# Side-chain edits in a minibinder against the UPF0212 protein ENP88_05795

The target was ENP88_05795, a UPF0212 family protein from Archaeoglobi. Its binding site consisted mainly of β-strands, whose exposed hydrophobic side chains were bordered by loops and polar residues.

Target sequence, possibly a single domain of the protein: MPDYIVAVQVGWIVKKVKSVEDAIRIAIAEAGKKLSPDLSFVRINVGTLDCPKCGSTFKSAFLVSKTALVGLVLEMKVFNAQSKEHAERIAKREIGKRMPNIAIEVLDVKEI

Starting binder, a helical design of 72 residues: NEYLESEEGQEAVRAVVRGMMEGYSPDMDEEFFRRVFRPNALVIKSYLGVLEVEDDELFKIFLKALKEIKNQ

Predicted structure:
């Protein structure tokens, strides 16, 4: 049975911050804490987006007043799954157990 | 969605749109706004408490708000 990398997006809300850079650092640290120790192998990054006109890359983080809305991308290796769909279910379940009340969406699944 | 149609919901939508304009670009056209909205849709829905709303439906509401703000 093959191994997969499942990329999921999680929405992270950080209150009482003045900058997106601080919010990103806090969001990554908080997500990492919730995944530790069992899922410490999961990679955590801020999501990115590209400007269609100039090609500049922006991070998926912005402020609404003193609250930051941060899009995180978590990459989880899933070993010996029966299918892409099975790998997706495993990743959502395992991450979801550690992140109650946080919405999770699968972005991509690739066989490795 | 009842919240998104309410005055409170519409004010919240405008606040988020203004946040995106300030964080990325105040003169975003529809193409750029869609690219900004897409990776942020999940956290926006979480923030507004409207996870059940489809992304395409929410985008239309957000795009309308963007156009209204830019025309003011």
């Amino acid at each position: 049975m093959p191994d997969y990398i499942v990329a999921v997006q999680v929405g992270w809300i950080v209150k009482k911050v003045k900058s997106v850079e601080d919010a990103i650092r806090i969001a990554i640290a908080e997500a990492g804490k919730k995944l530790s120790p069992d899922l410490s192998f999961v990679r955590i990054n801020v999501g990115t987006l590209d400007c269609p006109k100039c090609g500049s890359t922006f991070k998926s983080a912005f402020l609404v007043s003193k609250t930051a809305l941060v899009g995180l991308v978590l990459e989880m290796k899933v070993f010996n799954a029966q299918s892409k769909e099975h790998a997706e279910r495993i990743a959502k379940r395992e991450i979801g157990k550690r992140m109650p009340n946080i919405a999770i969406e699968v972005l991509d699944v690739k066989e490795i | 969605n009842e919240y998104l149609e309410s005055e409170e919901g519409q004010e919240a939508v405008r606040a988020v749109v203004r946040g995106m304009m300030e964080g990325y670009s105040p003169d975003m056209d529809e193409e750029f706004f869609r690219r900004v909205f897409r990776p942020n849709a999940l956290v926006i829905k979480s923030y507004l408490g409207v996870l059940e709303v489809e992304d395409d439906e929410l985008f239309k509401i957000f795009l309308k708000a963007l156009k209204e703000i830019k025309n003011q």

At the start, binder helices 1 and 2 surrounded target Phe62, and helix 2 ran across the site from target Pro52 to target Ile13. All structures and effects described here came from computation, with none measured in an experiment. Each variant carried one edit to the binder and was compared with its parent, the best design up to that point.

## 1. p.Ile44Trp

The edit p.Ile44Trp, in helix 2, produced a large predicted loss. Tryptophan lay against target Phe62, as isoleucine had, but binder Asn40 lost contact with that ring and binder Tyr24 lost its hydrogen bond to the target Lys59 backbone. The bulky indole probably crowded its neighbours.

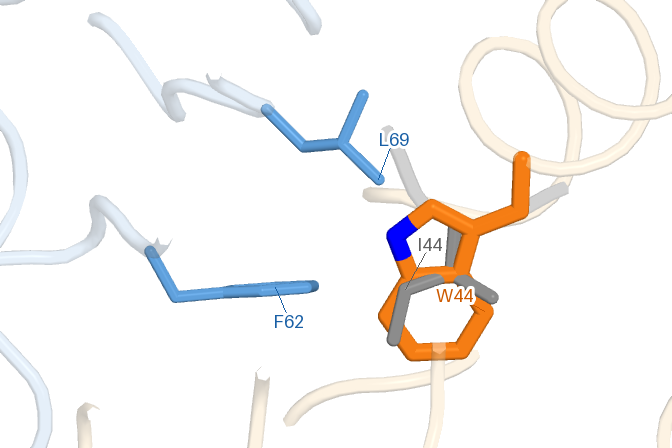
The p.Ile44Trp edit, with the old side chain in gray, the new one in orange, and target Phe62 and Leu69 in blue. Only one of the repeated predictions is pictured each time, with dashes for its possible hydrogen bonds; the text follows the consensus of the predictions, so the two can differ.

## 2. p.Tyr47Ile

With p.Tyr47Ile, in helix 2, the design was less likely to bind, by the model. Tyrosine had covered target Ile13, Val64, Thr67 and Leu69, whereas isoleucine reached only Ile13 and Leu69. Other contacts shifted, and a new salt bridge from binder Arg38 to target Glu105 did not compensate. This broad patch appeared to suit a ring.

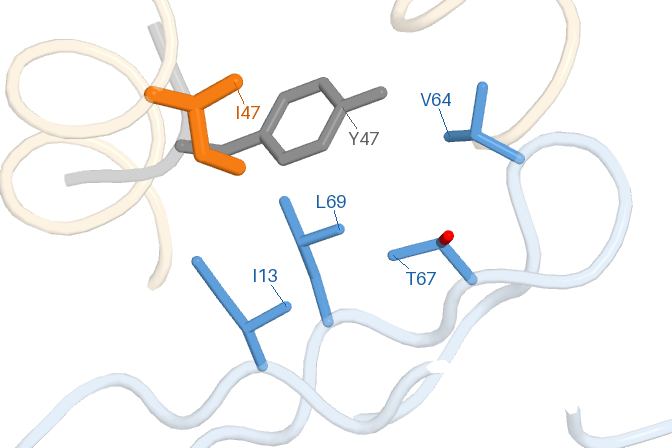
The p.Tyr47Ile edit with target Ile13, Val64, Thr67 and Leu69.

## 3. p.Val16Phe

In helix 1, p.Val16Phe was predicted to impair binding. Phenylalanine kept valine's contact with target Phe62 and added Val64 and Leu69. However, binder Asp29 lost its salt bridge to target Lys53, and binder Pro39 parted from target Gln9 and Leu49. The extra local packing may have displaced the binder elsewhere.

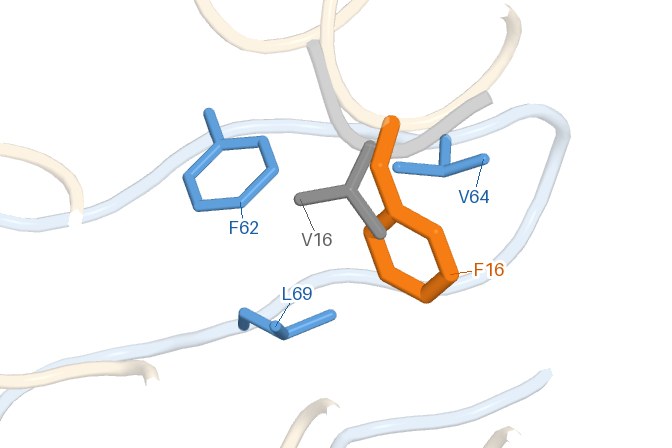
The p.Val16Phe edit beside target Phe62, Val64 and Leu69.

## 4. p.Asn40Tyr

The predicted effect of p.Asn40Tyr, in helix 2, was negative. Asparagine had hydrogen-bonded to target Ser60 and touched Phe62. Tyrosine rested on both and bonded to the target Ala61 backbone instead, while binder Glu31, Pro39 and Ile44 lost contacts. A compact polar group seemed to fit this central position better.

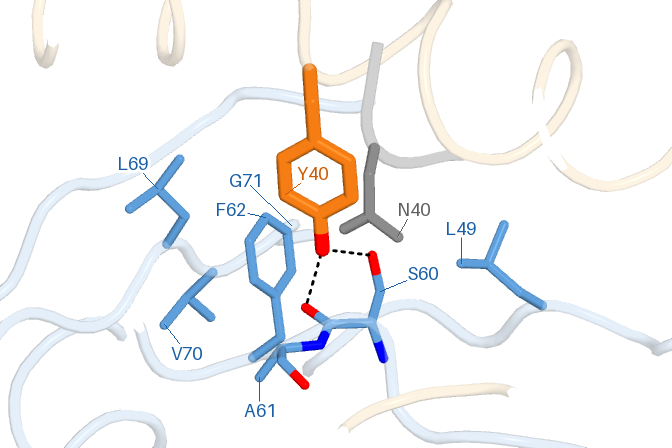
The p.Asn40Tyr edit among target residues including Ser60, Ala61 and Phe62.

## 5. p.Tyr24Ser

The helix 1 variant p.Tyr24Ser was expected to be a weaker binder. Tyrosine had packed against target Leu49, Phe58 and Phe62 and hydrogen-bonded to the backbone of target Lys59 and Ala61. Serine retained only the Phe58 contact. Although it also bears a hydroxyl, it presumably lacked the reach and surface of the ring.

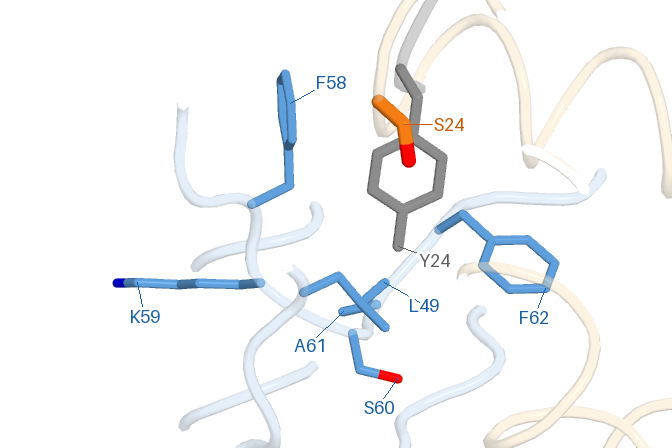
The p.Tyr24Ser edit with target Leu49 and Phe58 through Phe62.

## 6. p.Asp55Glu

In helix 3, p.Asp55Glu left predicted binding essentially unchanged. Both side chains placed a negative charge near target Glu105, so the extra methylene probably did little to relieve any repulsion. The parent was retained.

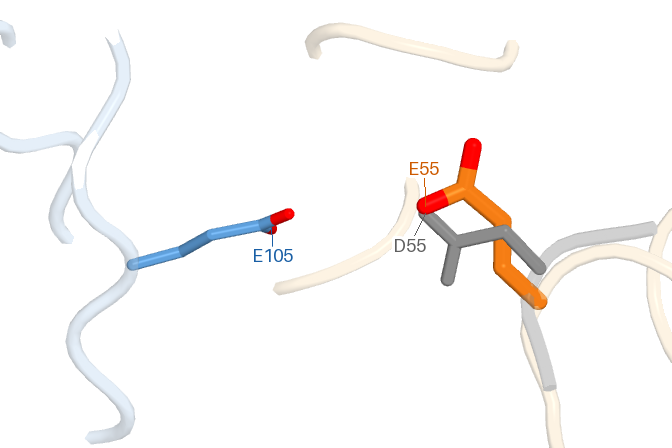
The p.Asp55Glu edit near target Glu105.

## 7. p.Phe32Leu

The edit p.Phe32Leu, in helix 2, was predicted to improve binding. Phenylalanine had rested against target Cys51, Pro52 and Phe58, while leucine only grazed Cys51. Binder Tyr24 also lost contact with target Leu49, as did binder Glu31 with target Pro52. A smaller side chain may have been easier to accommodate beside the target loop, but the contacts did not explain the gain. This variant became the parent.

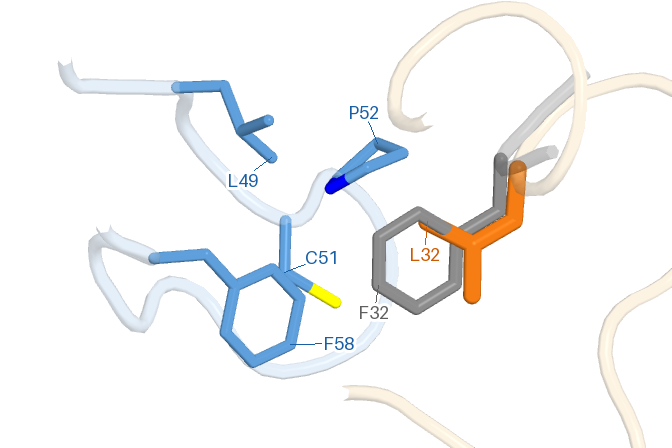
The p.Phe32Leu edit with target Leu49, Cys51, Pro52 and Phe58.

## 8. p.Ala15Glu

The predicted effect of p.Ala15Glu, in helix 1, was about neutral. Like alanine, glutamate made only glancing contact with target Val64, suggesting that its charge could remain in solvent at the rim of the interface. The edit was not kept.

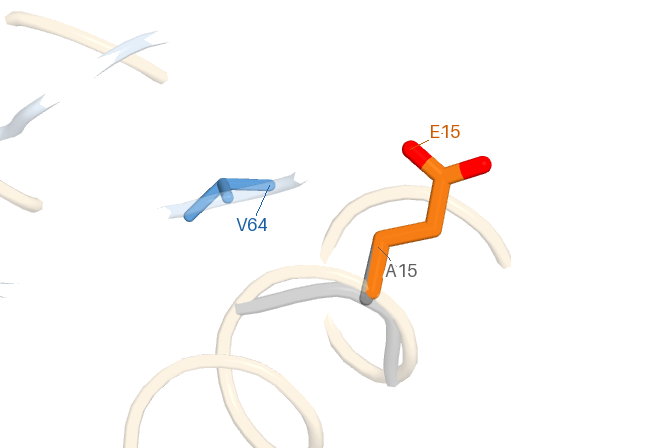
The p.Ala15Glu edit near target Val64.

## 9. p.Gly19Ile

The helix 1 edit p.Gly19Ile made the design far less likely to bind, by the model. Glycine had sat just within reach of target Phe62 and Leu63; with isoleucine, the binder could not be placed reliably on the target. The helix probably approached too closely here to admit a branched side chain.

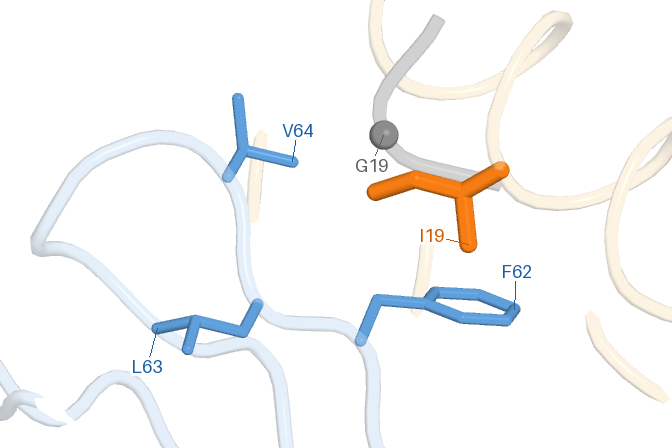
The p.Gly19Ile edit with target Phe62, Leu63 and Val64.

## 10. p.Arg35Asp

With p.Arg35Asp, in helix 2, the design was expected to bind about as well as its parent. Arginine had leaned on target Pro52, whereas aspartate merely brushed target Leu49 and Pro52. Neither that packing nor the sign of the charge appeared important, and the parent kept its arginine.

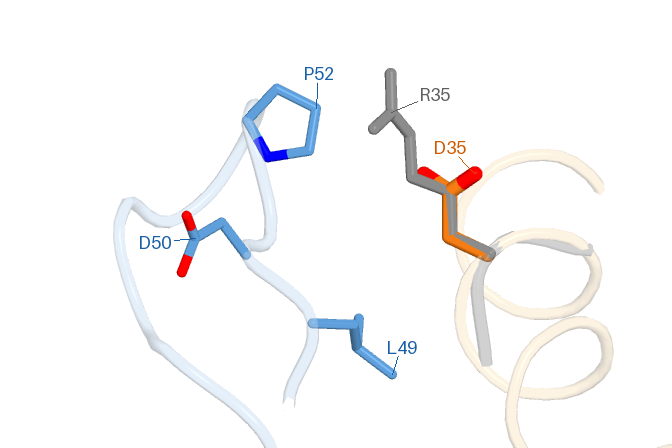
The p.Arg35Asp edit beside target Leu49, Asp50 and Pro52.

## 11. p.Val43Trp

In helix 2, p.Val43Trp was predicted to impair binding severely. Valine had fitted against target Gly11, Trp12 and Leu69. Tryptophan exchanged the Trp12 contact for target Phe62 and Gly71, and neighbouring binder Leu42 lost target Gln9 and Val10. A glycine in a strand can leave a shallow hollow, which valine plausibly filled and tryptophan overfilled.

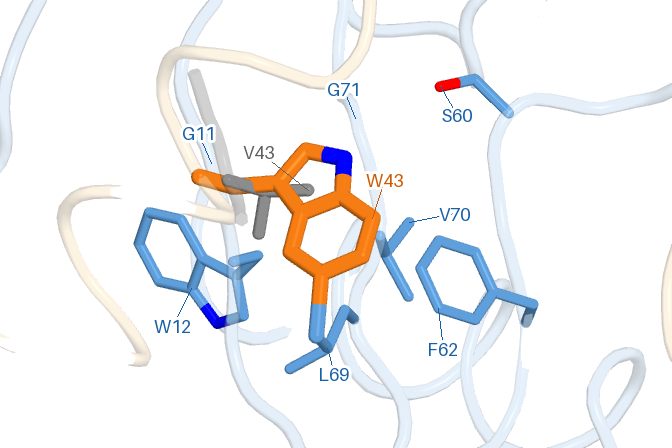
The p.Val43Trp edit among target residues including Gly11, Trp12, Phe62, Leu69 and Gly71.

## 12. p.Gly19Leu

The edit p.Gly19Leu, in helix 1, brought a large predicted loss. Glycine's light contact with target Phe62 and Leu63 gave way to a complex with no dependable arrangement. Because leucine suits helices better than isoleucine yet fared similarly, bulk was a likelier cause than β-branching.

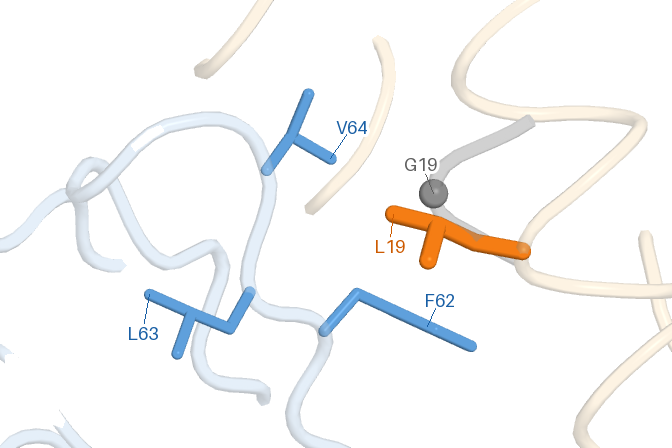
The p.Gly19Leu edit with target Phe62, Leu63 and Val64.

## 13. p.Leu42Ile

For p.Leu42Ile, in helix 2, the predicted effect was negative. Leucine had touched target Gln9, Val10, Ala103, Ile104 and Glu105, and isoleucine kept all but Val10. As the two residues are isomers, the result pointed to shape: branching nearer the backbone probably fitted this surface less well.

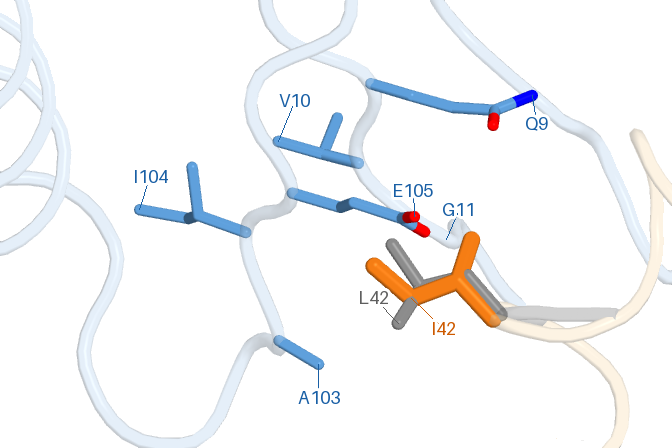
The p.Leu42Ile edit with target Gln9 through Gly11 and Ala103 through Glu105.

## 14. p.Ala15Ser

The helix 1 edit p.Ala15Ser yielded no appreciable predicted gain or loss. Serine skimmed target Val64, just as alanine and glutamate had, supporting the view that this peripheral position tolerated different sizes and polarities. Alanine was retained.

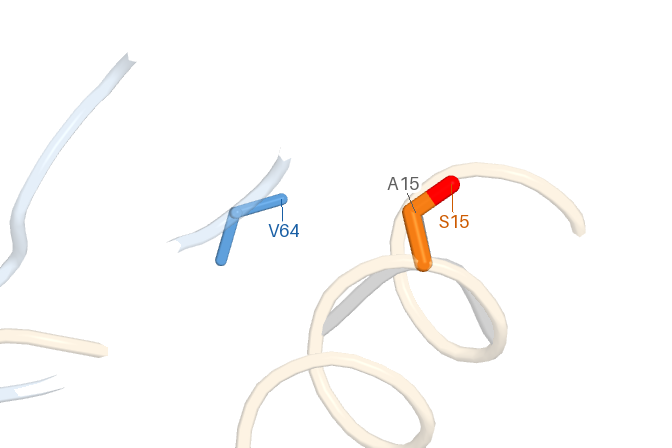
The p.Ala15Ser edit near target Val64.

## 15. p.Asp29Leu

The variant p.Asp29Leu, altered in the loop between helices 1 and 2, was expected to be a much weaker binder. Aspartate had formed a salt bridge with target Lys53. Leucine found no consistent partner, and the binder adopted a different placement. The charge pair may have helped orient the binder, although aspartate could also have supported the shape of its own loop.

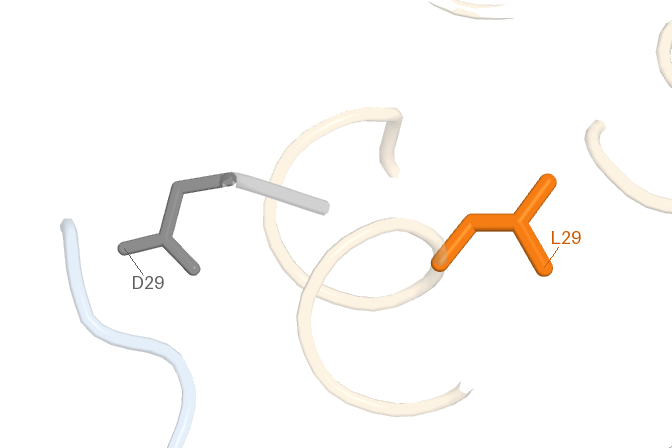
The p.Asp29Leu edit, with the old binder superimposed on the new placement and no target residue near enough to draw.

## 16. p.Tyr24Ala

In helix 1, p.Tyr24Ala gave a predicted loss. Alanine still touched target Phe58 but gave up target Phe62 and the backbone hydrogen bonds to Lys59 and Ala61. Binder Val16 and Leu42 also lost contacts, while binder Glu31 and Val36 gained some. As with serine, a short side chain apparently could not replace tyrosine's combined packing and hydrogen bonding.

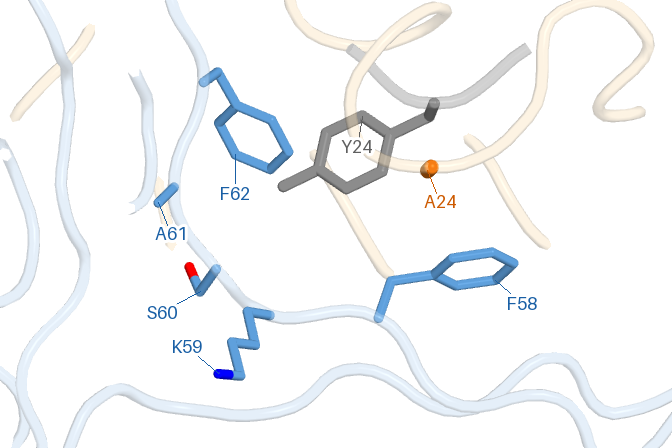
The p.Tyr24Ala edit with target Phe58 through Phe62.

## 17. p.Leu51Glu

With p.Leu51Glu, in the loop after helix 2, the design was less likely to bind, by the model. Leucine had covered target Ala103, whereas glutamate made no lasting contact. A methyl group offers nothing to a carboxylate, which probably favored solvent instead.

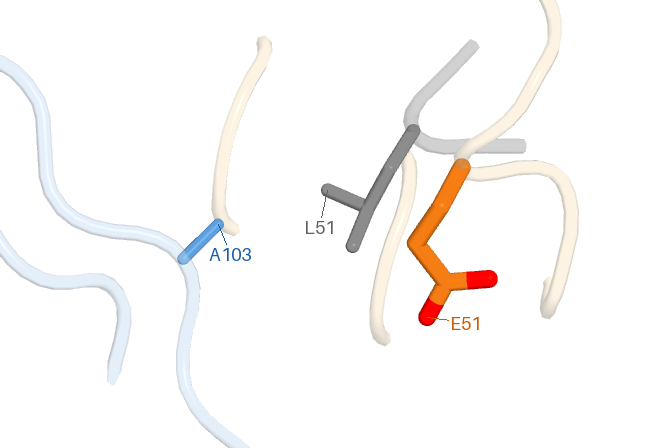
The p.Leu51Glu edit near target Ala103.

## 18. p.Pro39Leu

The helix 2 variant p.Pro39Leu was expected to be a stronger binder. Proline had touched target Leu49 and made a backbone hydrogen bond to target Gln9. Leucine preserved both interactions, added a backbone hydrogen bond to target Ser60, and packed against target Thr48, Phe58 and Ser60. Binder Leu32 now reached target Phe58, and binder Arg35 reached target Leu49.

Leucine probably filled space that proline had left open. It also restored a backbone NH, which may have made the helix more regular, though the two effects could not be separated. The edit was kept.

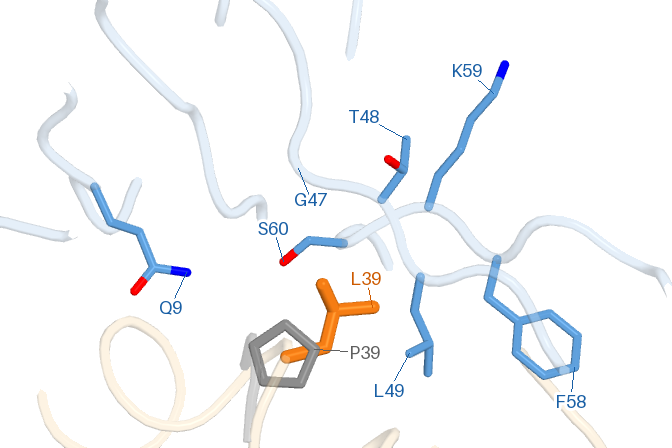
The p.Pro39Leu edit among target residues including Gln9, Thr48, Leu49, Phe58 and Ser60.

## The resulting design and the target's preferences

The best design combined p.Phe32Leu and p.Pro39Leu. By the model, it was far more likely to bind than the starting design, and its interface was predicted with confidence.

Final sequence: NEYLESEEGQEAVRAVVRGMMEGYSPDMDEELFRRVFRLNALVIKSYLGVLEVEDDELFKIFLKALKEIKNQ

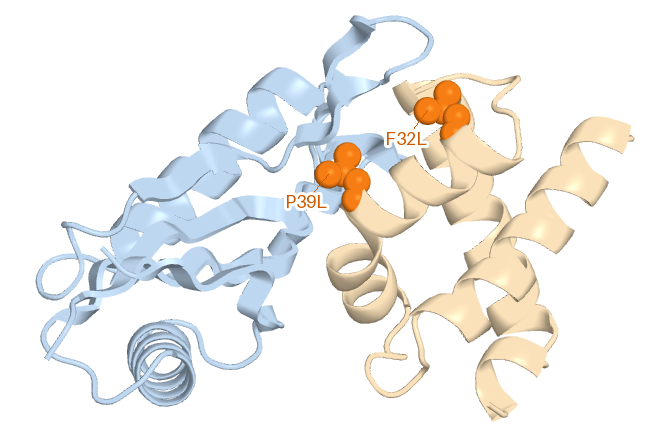
The final complex, with the target in pale blue, the binder in pale orange, and the side chains changed from the start, Leu32 and Leu39, as orange spheres.

The predictions favored closely fitted, mostly aliphatic packing across the target's strands. Binder Val16, Met20 and Ile44 surrounded target Phe62, together with the small hydrogen-bonding Asn40. Binder Leu39, Leu42 and Val43 seated helix 2, and binder Leu51 covered target Ala103. Tyrosine was preferred at binder position 24, for packing and backbone hydrogen bonds, and at 47, for breadth. Aspartate was favored at binder position 29, opposite target Lys53, and leucine over phenylalanine at 32, for reasons that remained unclear. Binder positions 15, 35 and 55 tolerated the edits tried.

The predictions argued against bulk at binder Gly19, large aromatics at 16, 40, 43 and 44, proline at 39, isoleucine at 42 and a negative charge at 51. They also disfavored shortening either interface tyrosine. Added size was favored where it extended the interface while leaving the surrounding contacts intact.